# Designing a nanobody against CutA

The target is the divalent-cation tolerance protein CutA from Alphaproteobacteria.

Target sequence: MSDPVELHVACPDADTGLLIARAAVEARLAACGNVLRGVTSVFRWEAAVEEDGEALLVLKTVSSRTAALTRLIRDQHPYDLPAITWHEIAADEATARWLCDETTDPELPQTGTDGQAEPATDVPR

Starting nanobody, numbered sequentially along the chain: QVQLQESGGGLVQPGGSLRLSCAASGFNILLFEMSWVRQAPGEGREWVSDIIGIEGSTFYADSVKGRFTIARDNVKNTLYLLMDSLKSDDTAVYYCARRFYIGRSRSRVGYHWGQGTQVTVSS

This is the structural model for those sequences.
């Protein structure tokens, strides 16, 4: 069962966020992405607490795509251990349908009598 | 899987030219700082050139500035090093490198290396 999901990952800058969002949408692993500029991140790395200016990438997708989306993000992300998180979200029916539609491979133009199927109707192909 | 495959090395006379290629797969080279680094026999690695960002800003070590040109083809996901006016001290193994940040921030850098291609400048 695929539920609407909002996924978050910090990026070193907005250009990185935009390129990852584009790749995710083109691959149909997310329906859309938002890049939030001007994020100040505070975190512990090894023994120190650090601050850094970052961008936040927010992607809308469905639960069935999160594994593949995570893999794409890890492959493209300049950090080798980016923190990728998500949570399920409620969406109105039209939005939920759109999220599912945009994260599913397009159905081939295949009718019941088309393609390689025997012609219950017309011409064998 | 991240892969970098260099090619185009060889034997060339001083003053000659050579073009190195680095085919990248498993990632988009626009998202990473890409570098050429060389290592002469018995020496440490020496940074040669970087290309950074969507705009393709380029940077060169003083030893190669004016003679080498780094370039990339984003459609082929390939990095190039065009080397002109080669000298004997350019003899080295040339590595394509993908620079990445270790951990979750820009605090530390690491490199993913190709296998290297040998360039020999000899009369």
């Amino acid at each position: 069962m695929s539920d609407p999901v909002e996924l978050h990952v910090a990026c070193p800058d907005a250009d990185t966020g935009l390129l990852i969002a584009r790749a995710a949408v083109e691959a149909r692993l997310a329906a859309c992405g938002n890049v939030l500029r001007g994020v100040t991140s505070v975190f512990r790395w090894e023994a120190a607490v650090e601050e850094d200016g970052e961008a936040l990438l927010v992607l809308k997708t469905v639960s069935s795509r999160t594994a593949a989306l995570t893999r794409l993000i890890r492959d493209q992300h300049p950090y080798d251990l980016p923190a990728i998180t998500w949570h399920e979200i409620a969406a109105d029916e039209a939005t939920a349908r759109w999220l599912c539609d945009e994260t599913t491979d397009p159905e081939l133009p295949q009718t019941g009598t088309d393609g390689q199927a025997e012609p219950a109707t017309d011409v064998p192909r | 899987q991240v892969q970098l495959q260099e090619s185009g090395g060889g034997l060339v006379q001083p003053g000659g030219s050579l073009r190195l290629s680095c085919a990248a797969s498993g990632f988009n080279i626009l998202l990473f700082e890409m570098s050429w680094v060389r290592q002469a026999p018995g020496e440490g690695r020496e940074w040669v050139s970087d290309i950074i960002g969507i705009e393709g800003s380029t940077f060169y070590a003083d030893s190669v500035k004016g003679r080498f040109t780094i370039a990339r083809d984003n459609v082929k996901n390939t990095l190039y090093l065009l080397m002109d006016s080669l000298k004997s001290d350019d003899t080295a193994v040339y590595y394509c490198a993908r620079r990445f940040y270790i951990g979750r921030s820009r605090s530390r850098v690491g490199y993913h290396w190709g296998q290297g291609t040998q360039v020999t400048v000899s009369s």

All structures and binding outcomes here are computed predictions, not assay results.

## Variant 1

The binder's F32, in CDR1, rests against the target's Q76, H77 and P78. What does F to Y at position 32 do?

Prediction: The variant comes out behind, and F32 stays. No reliable bound arrangement emerges, but the added hydroxyl may be hard to accommodate here.

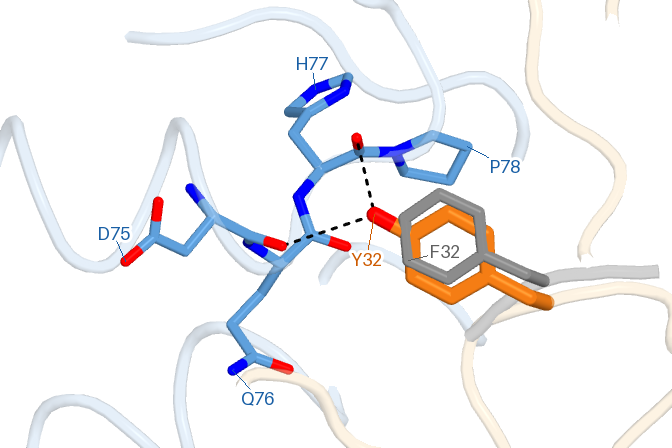
F to Y at position 32, with the old side chain gray, the new one orange and target residues D75, Q76, H77 and P78 blue. Each close-up shows one of several predicted models, with close polar atoms joined by dashes; a bond that most other predictions lack is treated as absent in the text.

## Variant 2

In CDR3, the binder's F100 lies against the target's D80. How does F to K at position 100 fare?

Prediction: This is a large predicted loss, so F100 remains. The variant cannot be placed on the target with confidence. Although lysine could pair with aspartate, a broad ring may matter more here than opposite charge.

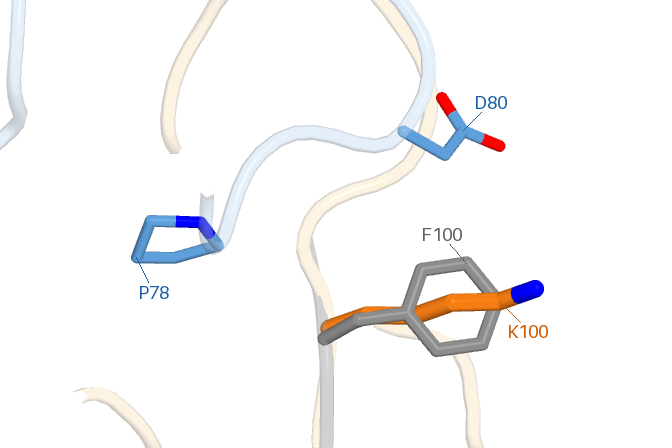
F to K at position 100, beside target residues P78 and D80.

## Variant 3

The binder's L30, in CDR1, only grazes the target's L19. What follows from L to G at position 30?

Prediction: The replacement is predicted to be deleterious and is dropped. Its binding geometry is uncertain, though glycine's flexibility could loosen the loop.

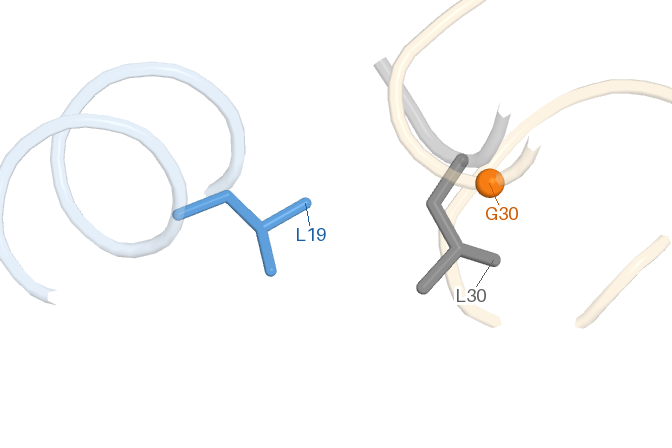
L to G at position 30 near target L19, with the variant superimposed on the earlier design's pose.

## Variant 4

The binder's R106, in CDR3, touches the target's P12, forms a salt bridge with D52 and hydrogen-bonds to the G53 backbone. What is the effect of R to K at position 106?

Prediction: It is predicted to boost binding, making this the best design so far. K106 keeps those interactions, adds a hydrogen bond to the target's P12 backbone and meets its Y79. The binder's Y101 also gains contact with P12. The shorter, slimmer lysine probably fits better while preserving the charge.

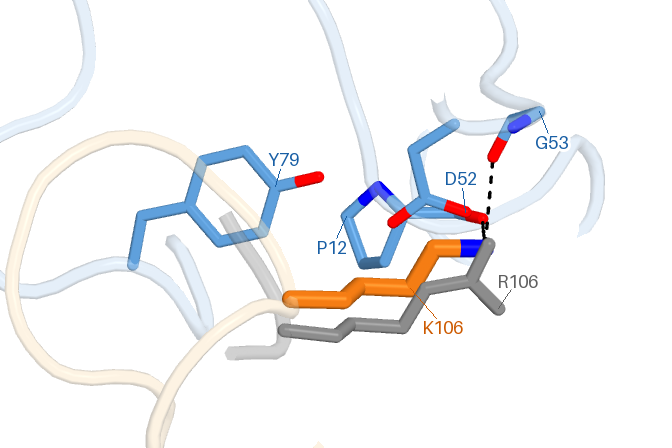
R to K at position 106, among target residues P12, D52, G53 and Y79.

## Variant 5

The binder's Y101 sits against the target's P12, P78 and Y79, with backbone-to-backbone hydrogen bonds to P78 and D80. Binder K106 engages target P12, D52, G53 and Y79. What happens with Y to A at position 101 plus K to H at position 106?

Prediction: The pair comes out far behind and is discarded. No dependable complex is modelled. Alanine removes the ring and histidine is mostly uncharged, so either could be responsible.

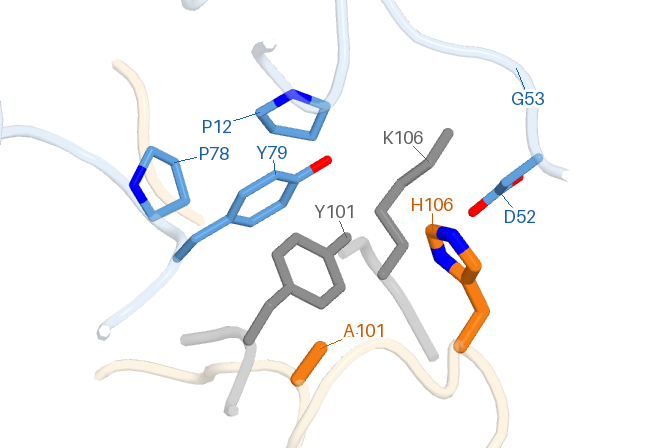
Y to A at position 101 and K to H at position 106, overlaid on the earlier pose with target P12, D52, G53, P78 and Y79.

## Variant 6

The binder's Y101 still covers the target's P12, P78 and Y79. What about Y to L at position 101 alone?

Prediction: It is predicted to diminish binding sharply, and Y101 stays. The variant has no trustworthy placement. Hydrophobicity alone seems insufficient, perhaps because the target's proline and tyrosine rings suit a flat aromatic partner.

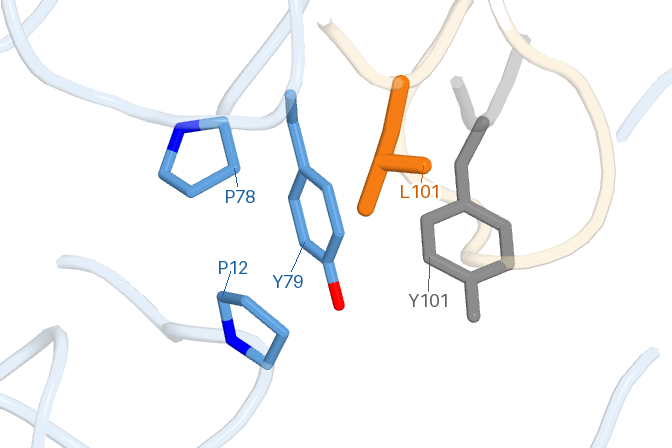
Y to L at position 101, facing target residues P12, P78 and Y79.

## Variant 7

The binder's S107, in CDR3, touches the target's W45 and hydrogen-bonds to E50. How does S to R at position 107 compare?

Prediction: This is a predicted gain, and it is carried forward. R107 lies along the target's strand residues F43, W45 and E50, forming a salt bridge with E50 and a hydrogen bond to the E51 backbone. Binder R104 also picks up target P82. Arginine's length and charge plausibly suit this aromatic, acidic surface.

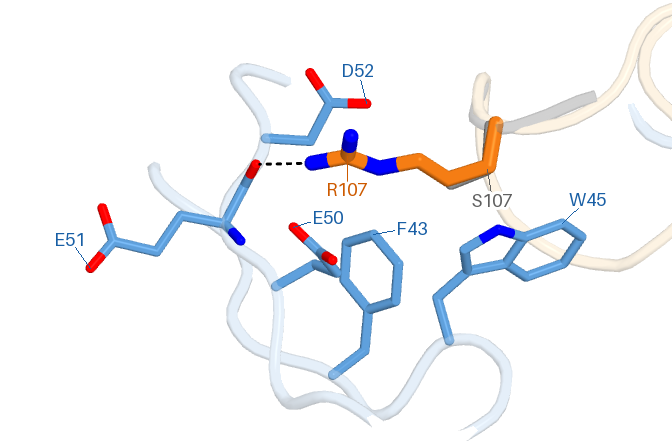
S to R at position 107, with target residues F43, W45, E50, E51 and D52.

## Variant 8

The binder's I102, in CDR3, makes only glancing contact with the target's D80. What does I to N at position 102 bring?

Prediction: The variant falls behind the best design so far, which keeps I102. N102 skims the target's W45 and D80, and binder R104 loses target P82. These small changes do not clearly explain the result.

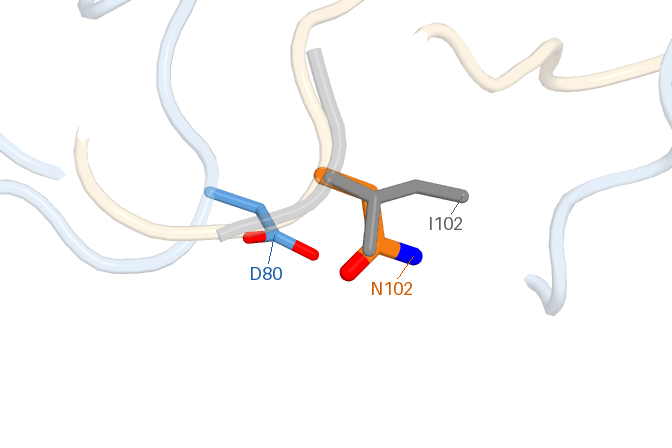
I to N at position 102 near target D80, with the old binder superimposed on the new pose.

## Variant 9

The binder's R107 engages the target's F43, W45, E50 and E51. What is expected from R to G at position 107?

Prediction: The replacement is predicted to be deleterious, so R107 is retained. Glycine makes no lasting target contact, and binder R104 loses target P82. This suggests that the arginine side chain contributes directly.

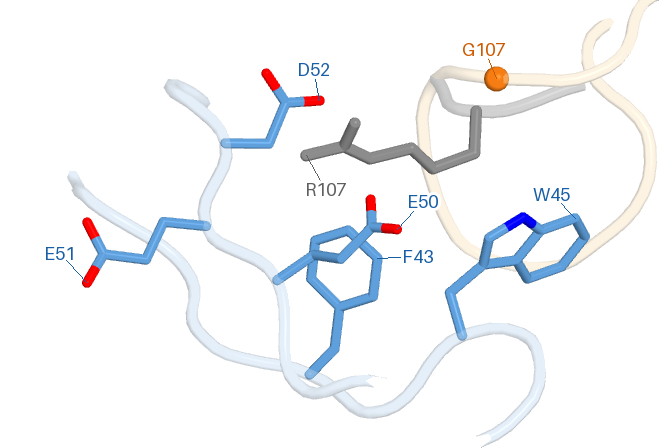
R to G at position 107, beside target residues F43, W45, E50, E51 and D52.

## Variant 10

The binder's L31 contacts the target's helical residues T16, L19, I20 and Q76, while binder F100 meets target D80. How do L to I at position 31 and F to Y at position 100 fare together?

Prediction: They come out ahead, and both are adopted. I31 keeps the target's L19 and Q76, trading T16 and I20 for P78. Y100 still leans on target D80, while binder R104 loses target P82. Isoleucine's different branching or tyrosine's more polar ring may help, but neither replacement is tested alone.

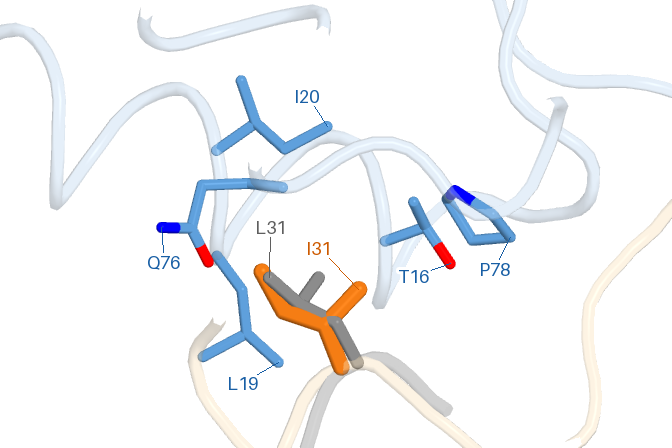
L to I at position 31, among target residues T16, L19, I20, Q76 and P78.

## Variant 11

The binder's K106 pairs with the target's D52, bonds to the P12 and G53 backbones and touches Y79. What does K to P at position 106 do?

Prediction: It is predicted to diminish binding, and K106 stays. Proline touches target D52 and Y79 but loses the salt bridge and hydrogen bonds. Binder R107 now pairs with D52, apparently without making up for lysine's missing amino group.

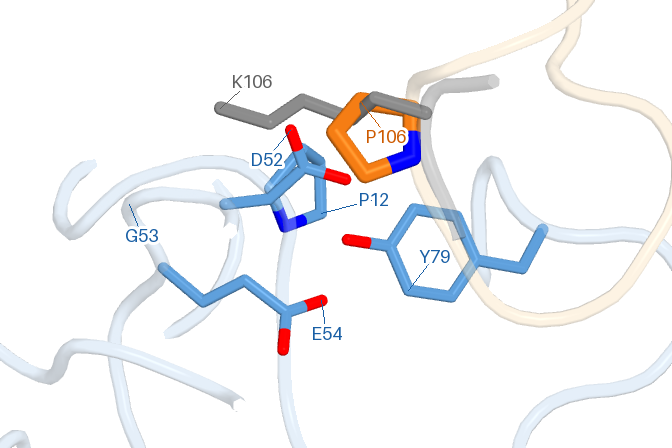
K to P at position 106, with target residues P12, D52, G53, E54 and Y79.

## Variant 12

The binder's F32 spans the target's Q76, H77 and P78. What results from F to H at position 32?

Prediction: The result is a predicted loss, leaving F32 in place. Histidine keeps target P78 and hydrogen-bonds to the Q76 backbone, but gives up packing against Q76 and H77. As with tyrosine, a more polar ring seems less suitable.

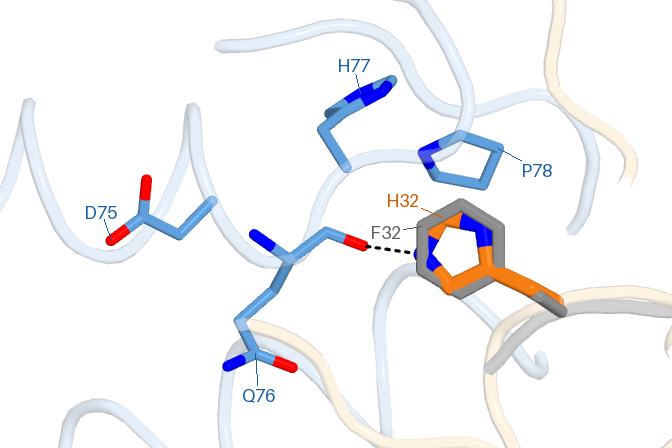
F to H at position 32, facing target residues D75, Q76, H77 and P78.

## Variant 13

The binder's I54, in CDR2, rests on the target's D15 and L19, and binder R107 reaches target F43, W45, E50 and E51. What happens with I to P at position 54 and R to S at position 107?

Prediction: The pair comes out behind, and neither is kept. P54 retains only target D15, and S107 only target W45. Losing arginine probably hurts, given variants 7 and 9, while proline's share is unknown.

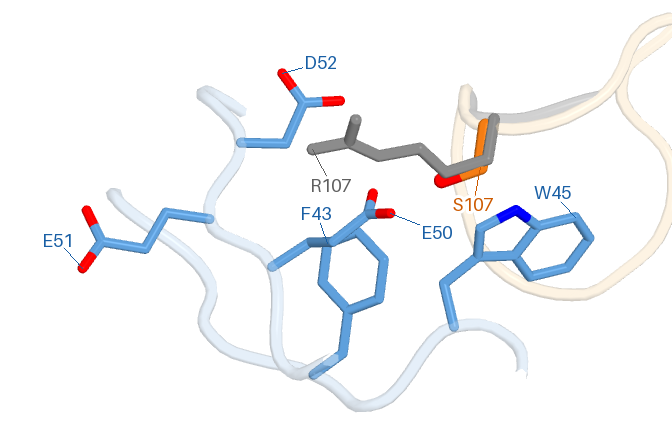
R to S at position 107, near target residues F43, W45, E50, E51 and D52.

## Variant 14

Binder I54 touches target D15 and L19, while binder Y101 meets target P12, P78 and Y79. How does I to L at position 54 with Y to V at position 101 compare?

Prediction: The combination is predicted to be strongly deleterious and is set aside. L54 keeps the same partners. V101 preserves the backbone bonds to target P78 and D80 but nestles only against Y79. Binder R104 shifts from target L81 to F43, E54 and Y79, and binder S105 loses F43. Variant 6 makes the missing ring the likelier cause, though L54 may contribute.

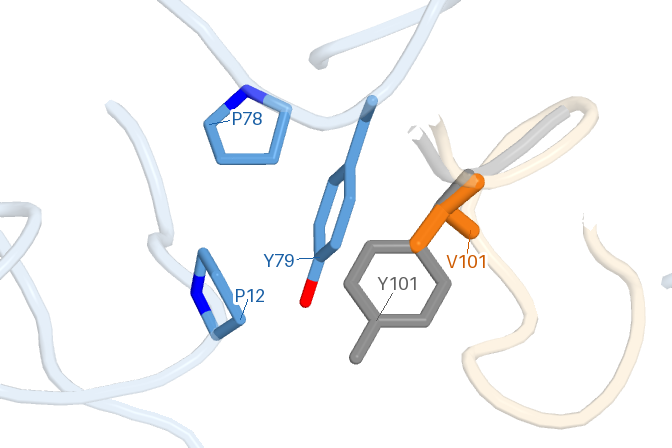
Y to V at position 101, beside target residues P12, P78 and Y79.

## Variant 15

The binder's F27, in CDR1, just brushes the target's D75 and Q76. What is the effect of F to T at position 27?

Prediction: This is a predicted loss, so F27 remains. Threonine has no persistent target contact, and binder N28 loses its backbone hydrogen bond to target Q76. The ring may help position the loop.

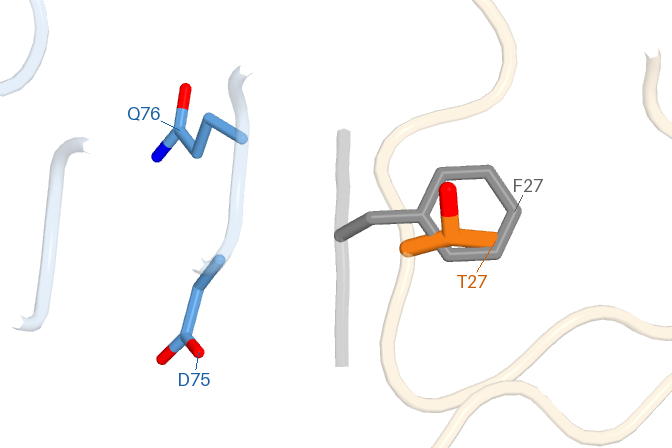
F to T at position 27, near target residues D75 and Q76.

## What the target wants

The best design overall comes from variant 10 and is far ahead of the start in the prediction. It carries I31, Y100, K106 and R107, and its interface is modelled with moderate confidence.

Final sequence: QVQLQESGGGLVQPGGSLRLSCAASGFNILIFEMSWVRQAPGEGREWVSDIIGIEGSTFYADSVKGRFTIARDNVKNTLYLLMDSLKSDDTAVYYCARRYYIGRSKRRVGYHWGQGTQVTVSS

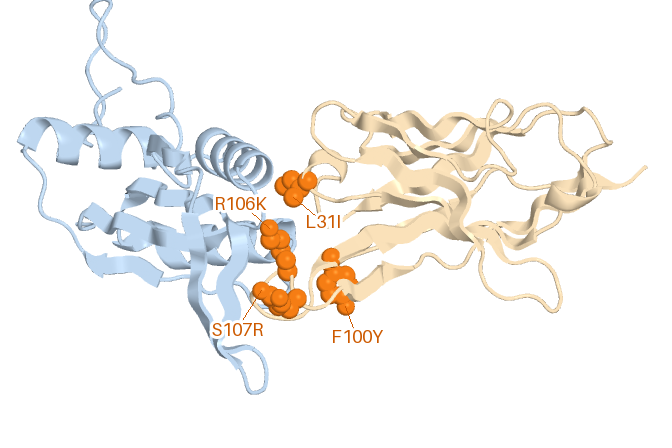
The final complex, with the target pale blue, the binder pale orange and side chains that differ from the start as orange spheres.

The predictions favor an interface carried largely by CDR3, where the backbones of binder Y101 and G103 pair with the target's loop from P78 to L81. They favor tyrosine at 101 against target P12, P78 and Y79, lysine at 106 for target D52 and nearby backbone groups, and arginine at 107 across target F43, W45 and E50. Position 100 appears to suit an aromatic ring beside target D80.

In CDR1 and CDR2, the predictions favor phenylalanine at 32 against target Q76 to P78, and are consistent with branched hydrophobic side chains at 31 and 54 near target L19.

They weigh most heavily against lysine at 100 and losing the ring at 101. They also disfavor more polar rings at 32, proline at 106 and small residues at 107. Even the binder's F27, L30 and I102, with little direct contact when tested, are preferred over the smaller or more polar replacements tried.